The starting design is an antibody Fv, a paired heavy and light variable domain, set against an AsnC-type transcription regulator from Allomeiothermus silvanus.

Target sequence: MWNSMNPNAADQLAEAKRKAEELQREARTHALLRSTRQSGQPSVSAYVFVSCIRPKAVRRNLRRLPGVVKADALAGSSEAIVVVQEQSREGLEALLNRIRDLPGVLAANFKLAA

Starting design: VH: EVQLQESGPSLVKPSQTLSLTCSVTGDSSDIDEFSWIRKFPGNKLEYMGYILYDDYTGYHPSLKSRISITRDTSKNQHYLQLSSVTTEDTATYYCANKPTSYWGEGTLVTVSA VL: DIVLTQSPATLSVTPGDSVSLSCRASQSVGEELHWYQQKSHESPRLLIKYASTLMSGIPSRFSGSGSGTDFTLSINSVETEDFGMYFCQQVNTEISTFGGGTKLEIK

Predicted structure:
């Protein structure tokens, strides 16, 4: 999707994937710490790829949403990368729609984390 | 709940500037995005443009030379100006917001000599 | 511009029938597509956002499906209050676009 919106999308996608891997490692550390404290309460994690008009402003609003573990704006592009965690698949779908509803967001999609 | 209401003249002469106001009441946020959309005779809808909470705007390319969207946050109002109108600008004009996707009631503007 | 083509233009049905309305995009819009209902003398009402998410207060007989270029709004057992215009809107680009509409009318 974001590939069709940007003529340099292939290069930006590769950068987004590298950033997402770094963010996922940080998110797993935070989840492990919560898990050891709470007897392994279930959770669902995902990377969210966000196309947006003003990525730094959108990043600020992303970080305020419950369920967002980490968010970063990609340099030189109209994109943000988000790591999210929710209690259920339904919660994740609802969070995705709250992200899409943020002012300046054009599109969002996710891939579940393993 | 957010309510939106368009206001302005219902008749505008060709070559004049069409000016409309969108008044927002209810449970709105200062970070909302607002849009103007128009519906032509024959049910064709056109997204005209938007304004973000930091006054950043984007406009339909066909309107870019004639359109201005502004806001006054102290009055909870957003404004559309469309200059050099012709009879082809006759339409019902709506404002809408994000994230709730509520639309105003719409106001019919007729451009006629 | 992304062109949305809605079909059919007019759909005549009897209350109780189940119907499907089509919206086809000229290029992929992912799931970034909304469905609206507009009755005479009313403003558009959002039924479905992001292809398949039913808005609060909308009857469960409405559903949406699809992604990419092909989208469907389904109405299971049409009621008399459902007659009117239906529009799709893509929100995948900075300046969004709308379909031409489907008029749902009583047979």
């Amino acid at each position: 999707m974001w590939n069709s919106m940007n003529p340099n999308a292939a290069d930006q996608l590769a950068e987004a994937k590298r950033k997402a891997e770094e963010l996922q490692r940080e998110a797993r550390t935070h989840a492990l710490l919560r898990s050891t404290r709470q007897s392994g309460q279930p959770s669902v994690s995902a990377y969210v790829f966000v196309s947006c008009i003003r990525p730094k402003a959108v990043r600020r609003n992303l970080r305020r949403l419950p369920g967002v573990v980490k968010a970063d704006a990609l340099a030189g592009s109209s994109e943000a990368i988000v790591v999210v965690q929710e209690q259920s698949r339904e919660g994740l779908e609802a969070l995705l729609n709250r992200i899409r509803d943020l002012p300046g967001v054009l599109a969002a999609n996710f891939k579940l984390a393993a | 709940e957010v309510q939106l209401q368009e206001s302005g003249p219902s008749l505008v002469k060709p070559s004049q500037t069409l000016s409309l106001t969108c008044s927002v009441t209810g449970d709105s946020s200062d970070i909302d995005e607002f849009s103007w959309i128009r519906k032509f005779p024959g049910n064709k809808l056109e997204y005209m443009g938007y304004i973000l909470y930091d006054d950043y705007t984007g406009y339909h390319p066909s309107l870019k030379s004639r359109i201005s969207i502004t806001r006054d946050t102290s009055k909870n109002q957003h404004y559309l100006q469309l200059s050099s109108v012709t009879t082809e600008d006759t339409a019902t004009y709506y404002c809408a917001n994000k994230p709730t996707s509520y639309w105003g009631e719409g106001t019919l503007v007729t451009v006629s000599a | 511009d992304i062109v949305l083509t809605q079909s059919p233009a007019t759909l005549s049905v009897t209350p109780g029938d189940s119907v499907s309305l089509s919206c086809r995009a000229s290029q992929s819009v992912g799931e970034e597509l909304h469905w609206y209902q507009q009755k005479s003398h009313e403003s558009p009402r959002l039924l479905i956002k992001y292809a398949s998410t039913l808005m609060s207060g909308i009857p469960s007989r409405f559903s949406g499906s699809g992604s990419g270029t092909d989208f469907t709004l389904s109405i299971n057992s049409v009621e008399t209050e459902d007659f009117g215009m239906y529009f799709c809107q893509q929100v995948n680009t900075e300046i969004s676009t709308f379909g031409g509409g489907t008029k749902l009318e009583i047979k």

Residues are numbered sequentially along each chain, and those not marked heavy or light belong to the target. All structures and binding effects here are computed, not measured.

The heavy chain lies over two target loops, one bearing I53 and R54, the other P103 and G104. Heavy K98 reaches the backbone where a neighboring helix ends. The light chain meets that helix at N97, R100 and D101, and the following strand at A107 and A108. Each mutant is compared with the baseline, the best design up to that point.

## Light V91->T

Light V91->T, in CDR-L3, brings a large predicted loss in affinity. The valine only grazes L106, yet the mutant has no reliable docked position. Threonine replaces a methyl with a hydroxyl, which may suit these greasy surroundings poorly, though so faint a contact hardly explains the loss.

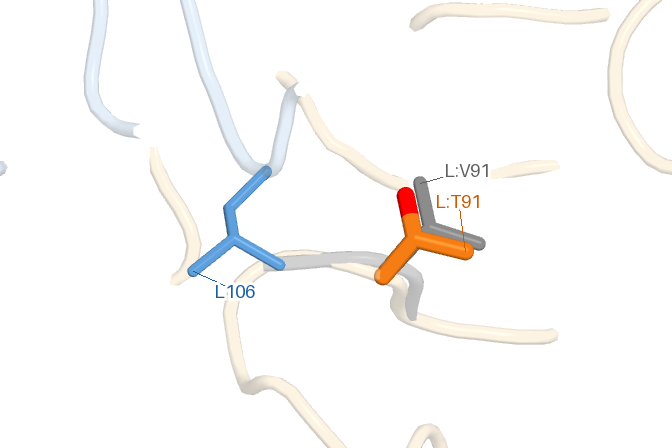
Light V91->T near L106, overlaid on the earlier pose, with the old side chain gray, the new one orange and the target blue. Throughout, dashed lines are the polar contacts of just the one model drawn; a bond that most other predictions lack is treated as absent in the text.

## Heavy F34->Y

The predicted effect of heavy F34->Y, in CDR-H1, is positive. Neither ring makes lasting contact with the target, so the added hydroxyl may act indirectly, perhaps by settling the loop. This mutant becomes the baseline.

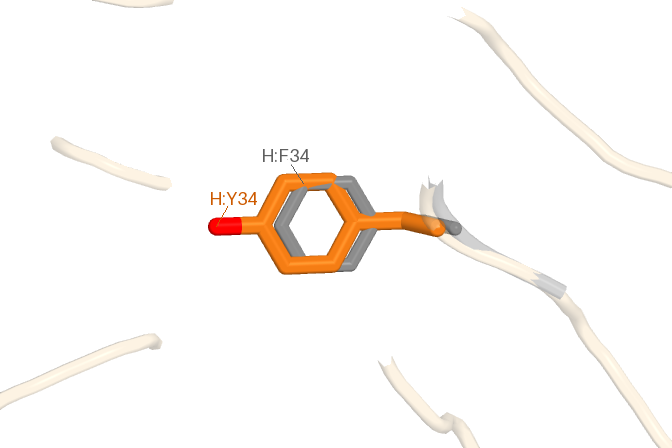
Heavy F34->Y, with no target residue close enough to draw.

## Heavy P99->A

Relative to the baseline, heavy P99->A is predicted to bind much worse. The CDR-H3 proline rests against D101, and with alanine the complex cannot be placed with confidence. Proline restricts the backbone, and this version of the interface may depend on that stiffness.

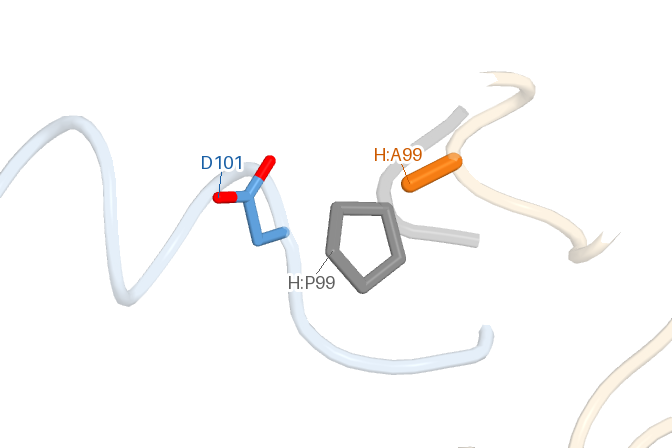
Heavy P99->A near D101, overlaid on the earlier pose.

## Heavy I31->L

The computed effect of heavy I31->L, in CDR-H1, is detrimental. In the baseline, isoleucine packs against P103, whereas leucine merely brushes N61, R64 and P103. Heavy L52 and Y53 also lose their packing on P103, and heavy Y53 its hydrogen bond to N61. Moving the side chain's branch point apparently unsettles the whole cluster.

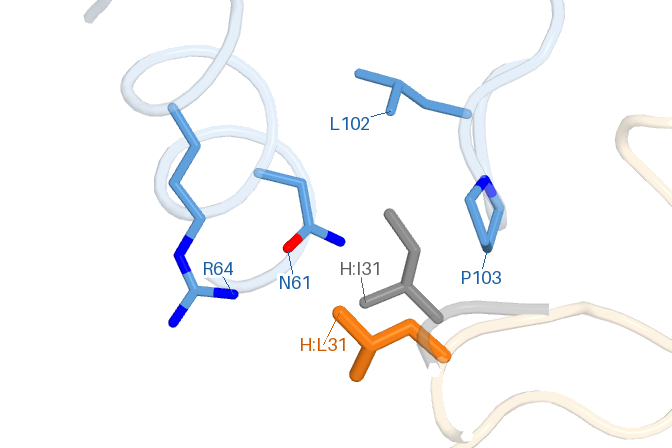
Heavy I31->L with N61, R64, L102 and P103.

## Heavy Y56->Q

The modeled complex suggests that heavy Y56->Q, in CDR-H2, greatly loosens binding. Tyrosine lies against I53 and R54, while the glutamine mutant finds no convincing pose. A flexible amide is probably a poor substitute for a broad ring over these side chains.

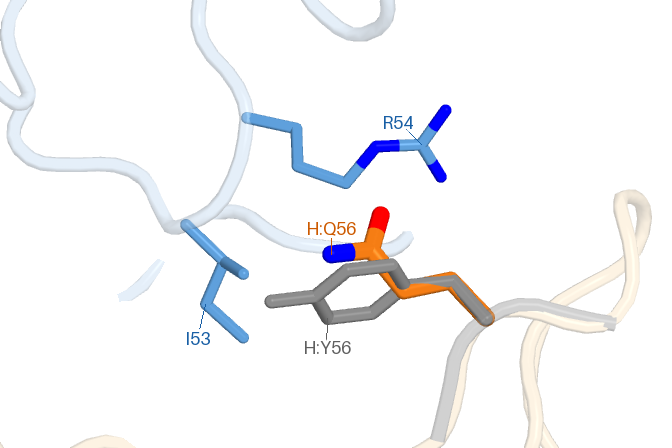
Heavy Y56->Q near I53 and R54, overlaid on the earlier pose.

## Heavy Y53->M

Heavy Y53->M, also in CDR-H2, is expected to cost a great deal of affinity. The tyrosine hydrogen-bonds to N61 and packs on P103, and with methionine the docking becomes uncertain. Methionine is hydrophobic but offers neither a hydroxyl nor a flat face for the proline, and either absence could matter.

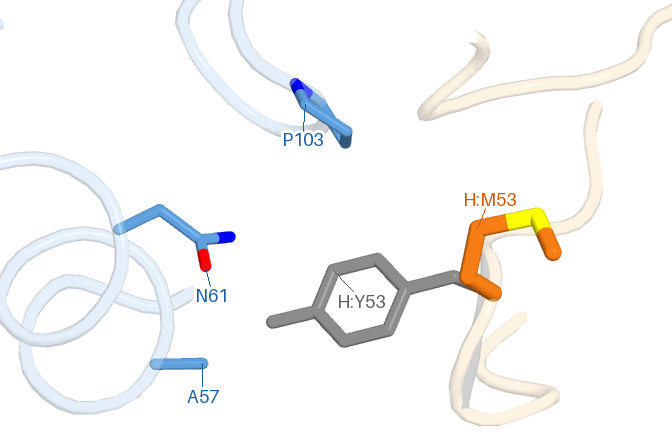
Heavy Y53->M near A57, N61 and P103, overlaid on the earlier pose.

## Heavy E33->Q

The expected effect of heavy E33->Q, in CDR-H1, is positive. Both side chains sit against P103 and hydrogen-bond to the G104 backbone. With contacts unchanged, the likely benefit is that a neutral amide is easier to bury against an uncharged loop than a carboxylate. The swap joins heavy F34->Y in the baseline.

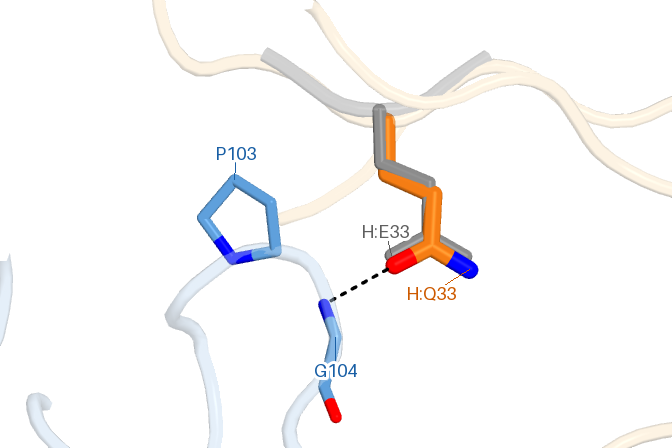
Heavy E33->Q with P103 and G104.

## Light E31->Q

Compared with the baseline, light E31->Q, in CDR-L1, is predicted to bind better. A salt bridge to R100 becomes a hydrogen bond, and light Y50 gains packing on D101. Light E32 also pairs with R100 from the start, so a neighboring acid may add more crowded charge than useful attraction. The swap is carried forward.

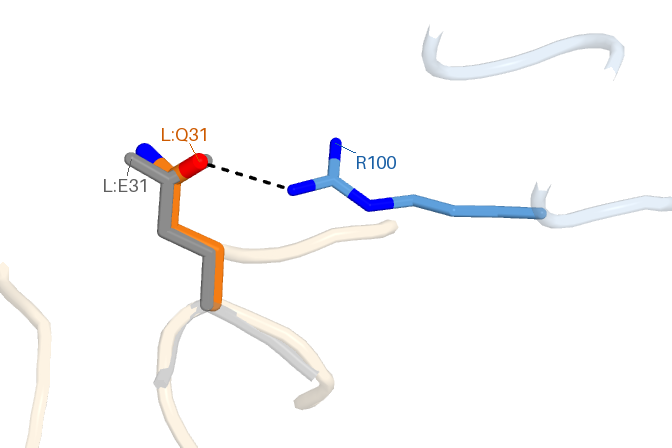
Light E31->Q with R100.

## Light E94->S

The modeled effect of light E94->S, in CDR-L3, is about neutral. Serine packs against I53, as glutamate does, suggesting that neither length nor charge matters much here. The baseline keeps glutamate.

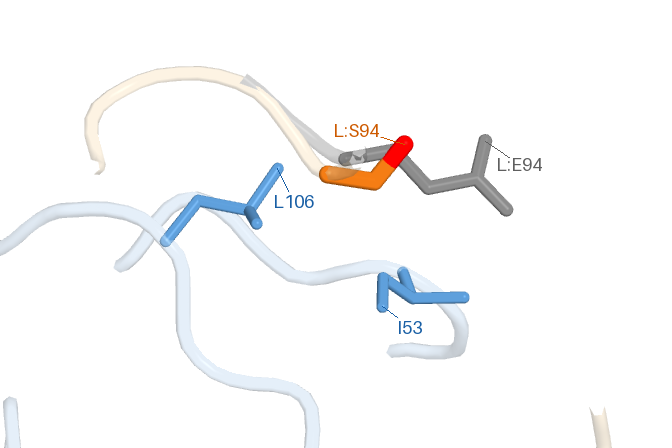
Light E94->S with I53 and L106.

## Heavy K98->Q

Modeling suggests that heavy K98->Q, in CDR-H3, sharply weakens binding. Lysine hydrogen-bonds to the backbone of R100, L102 and V105 and leans on D101, while glutamine holds no stable contact. Heavy I31 and Q33 also let go of P103, and heavy Q33 of G104. The carbonyls exposed at a helix's end suit a positive amine, so the lysine probably anchors the surrounding interface.

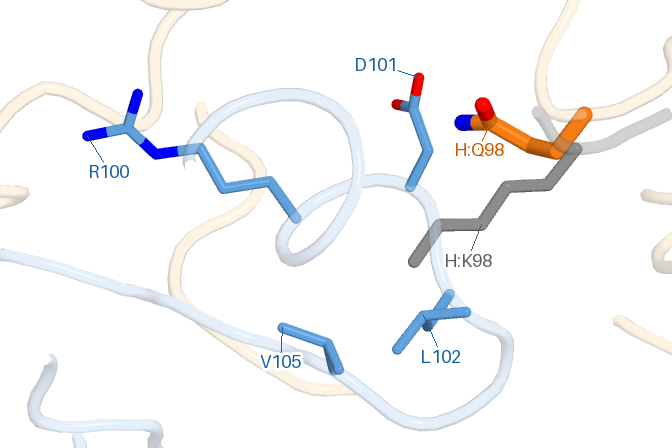
Heavy K98->Q with R100, D101, L102 and V105.

## Light Q31->D

Light Q31->D causes a steep drop in predicted affinity. Aspartate turns the hydrogen bond to R100 back into a salt bridge, and light Y50 loses its packing on D101. Both acids thus trail glutamine despite pairing with the arginine. Aspartate's shorter reach may add strain to the cost of placing a charge beside light E32.

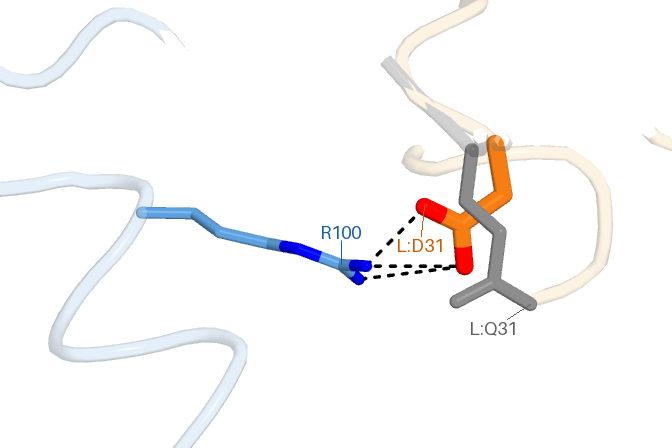
Light Q31->D with R100.

## Heavy S101->D

The predicted effect of heavy S101->D, in CDR-H3, is essentially neutral. Serine has no persistent target contact, and the new aspartate comes near the like charge of the target's D101. Water may screen the repulsion at this peripheral position. Serine stays.

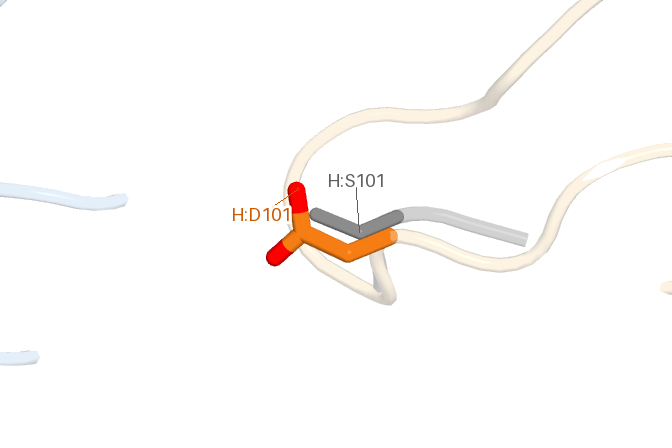
Heavy S101->D, with no target residue close enough to draw.

## Heavy P99->A revisited

Relative to the present baseline, heavy P99->A is expected to bind better. Alanine only skims D101, where proline packs against it. Heavy I31 shifts from P103 to N61, and light Y50 gives up its packing on D101.

The same swap fared very badly before heavy E33->Q and light E31->Q were in place. One or both may let the interface benefit from a more flexible loop, though the contacts do not show how. Alanine enters the baseline.

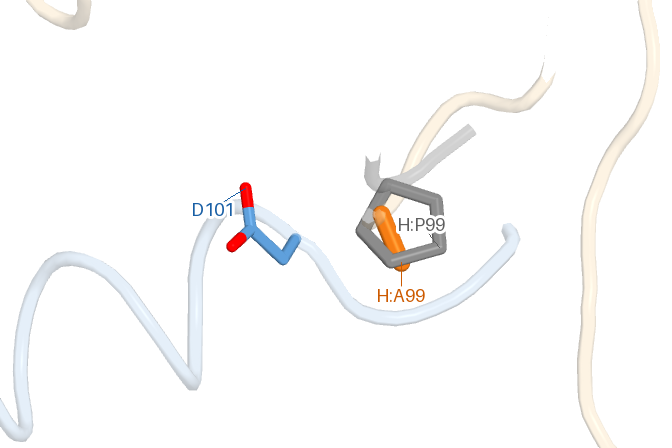
Heavy P99->A with D101.

## Heavy Y56->E

The computed effect of heavy Y56->E is strongly detrimental. Tyrosine's packing on I53 and R54 gives way to a complex with no dependable pose. Glutamate could in principle pair with R54, but like glutamine it probably makes a poor cover for the hydrophobic I53.

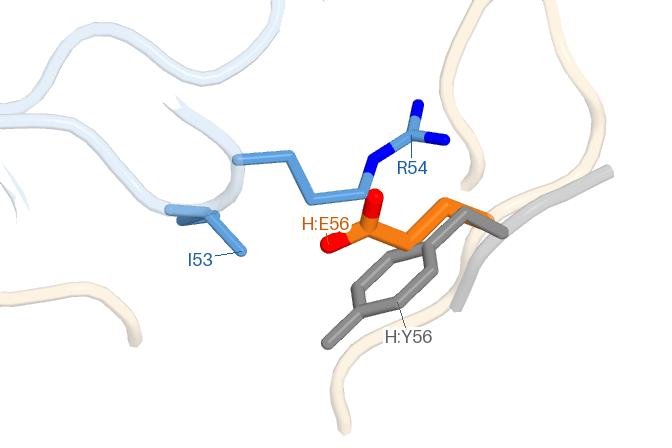
Heavy Y56->E near I53 and R54, overlaid on the earlier pose.

## Heavy Y56->A

The modeled complex suggests that heavy Y56->A loosens binding. Alanine still packs on R54 but no longer reaches I53. The loss is milder than with glutamate or, on an earlier baseline, glutamine, so a small apolar group seems easier to accommodate than a longer polar one. Tyrosine stays.

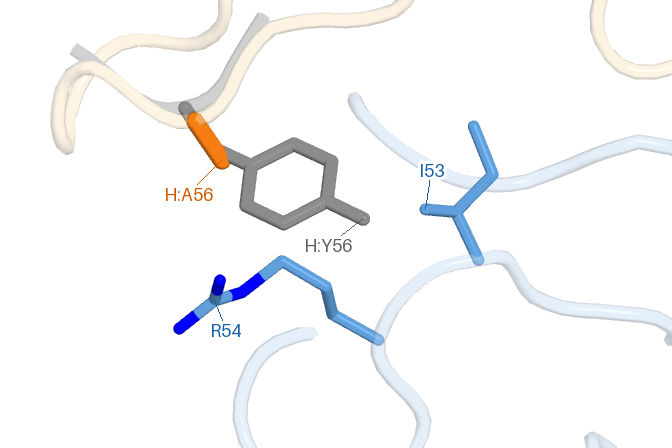
Heavy Y56->A with I53 and R54.

## The resulting design

The best design carries heavy E33->Q, F34->Y and P99->A together with light E31->Q. It is predicted to bind far better than the start, with a confidently modeled interface.

Final design: VH: EVQLQESGPSLVKPSQTLSLTCSVTGDSSDIDQYSWIRKFPGNKLEYMGYILYDDYTGYHPSLKSRISITRDTSKNQHYLQLSSVTTEDTATYYCANKATSYWGEGTLVTVSA VL: DIVLTQSPATLSVTPGDSVSLSCRASQSVGQELHWYQQKSHESPRLLIKYASTLMSGIPSRFSGSGSGTDFTLSINSVETEDFGMYFCQQVNTEISTFGGGTKLEIK

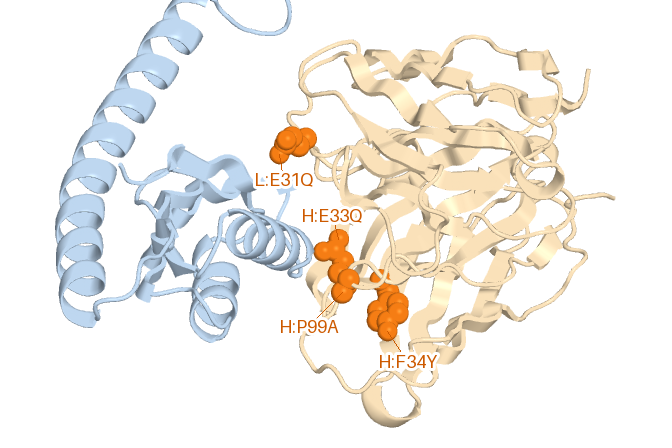
The whole final complex, with the target pale blue, the binder pale orange and the side chains that differ from the start as orange spheres.

The predictions favor a lysine at heavy 98 to meet the backbone of R100, L102 and V105. They also favor tyrosines on either side of the heavy-chain patch, at heavy 53 for N61 and P103 and at heavy 56 for I53 and R54. Where shape appears to matter, isoleucine is preferred to leucine at heavy 31 and valine to threonine at light 91.

Neutral amides are favored over acids at heavy 33, facing P103 and G104, and at light 31, facing R100. Salt bridges persist from heavy D54 to R54, light E32 to R100 and light K49 to D101, as does the hold of light Y50 on the helix, but none of these was tested by a swap. Tyrosine is favored at heavy 34, and alanine at heavy 99 only in the background carrying both glutamines. Light 94 and heavy 101 tolerate the swaps tried.

The predictions argue against removing the anchoring lysine, trading the contact rings for flexible side chains, or adding an acid simply because an arginine is near.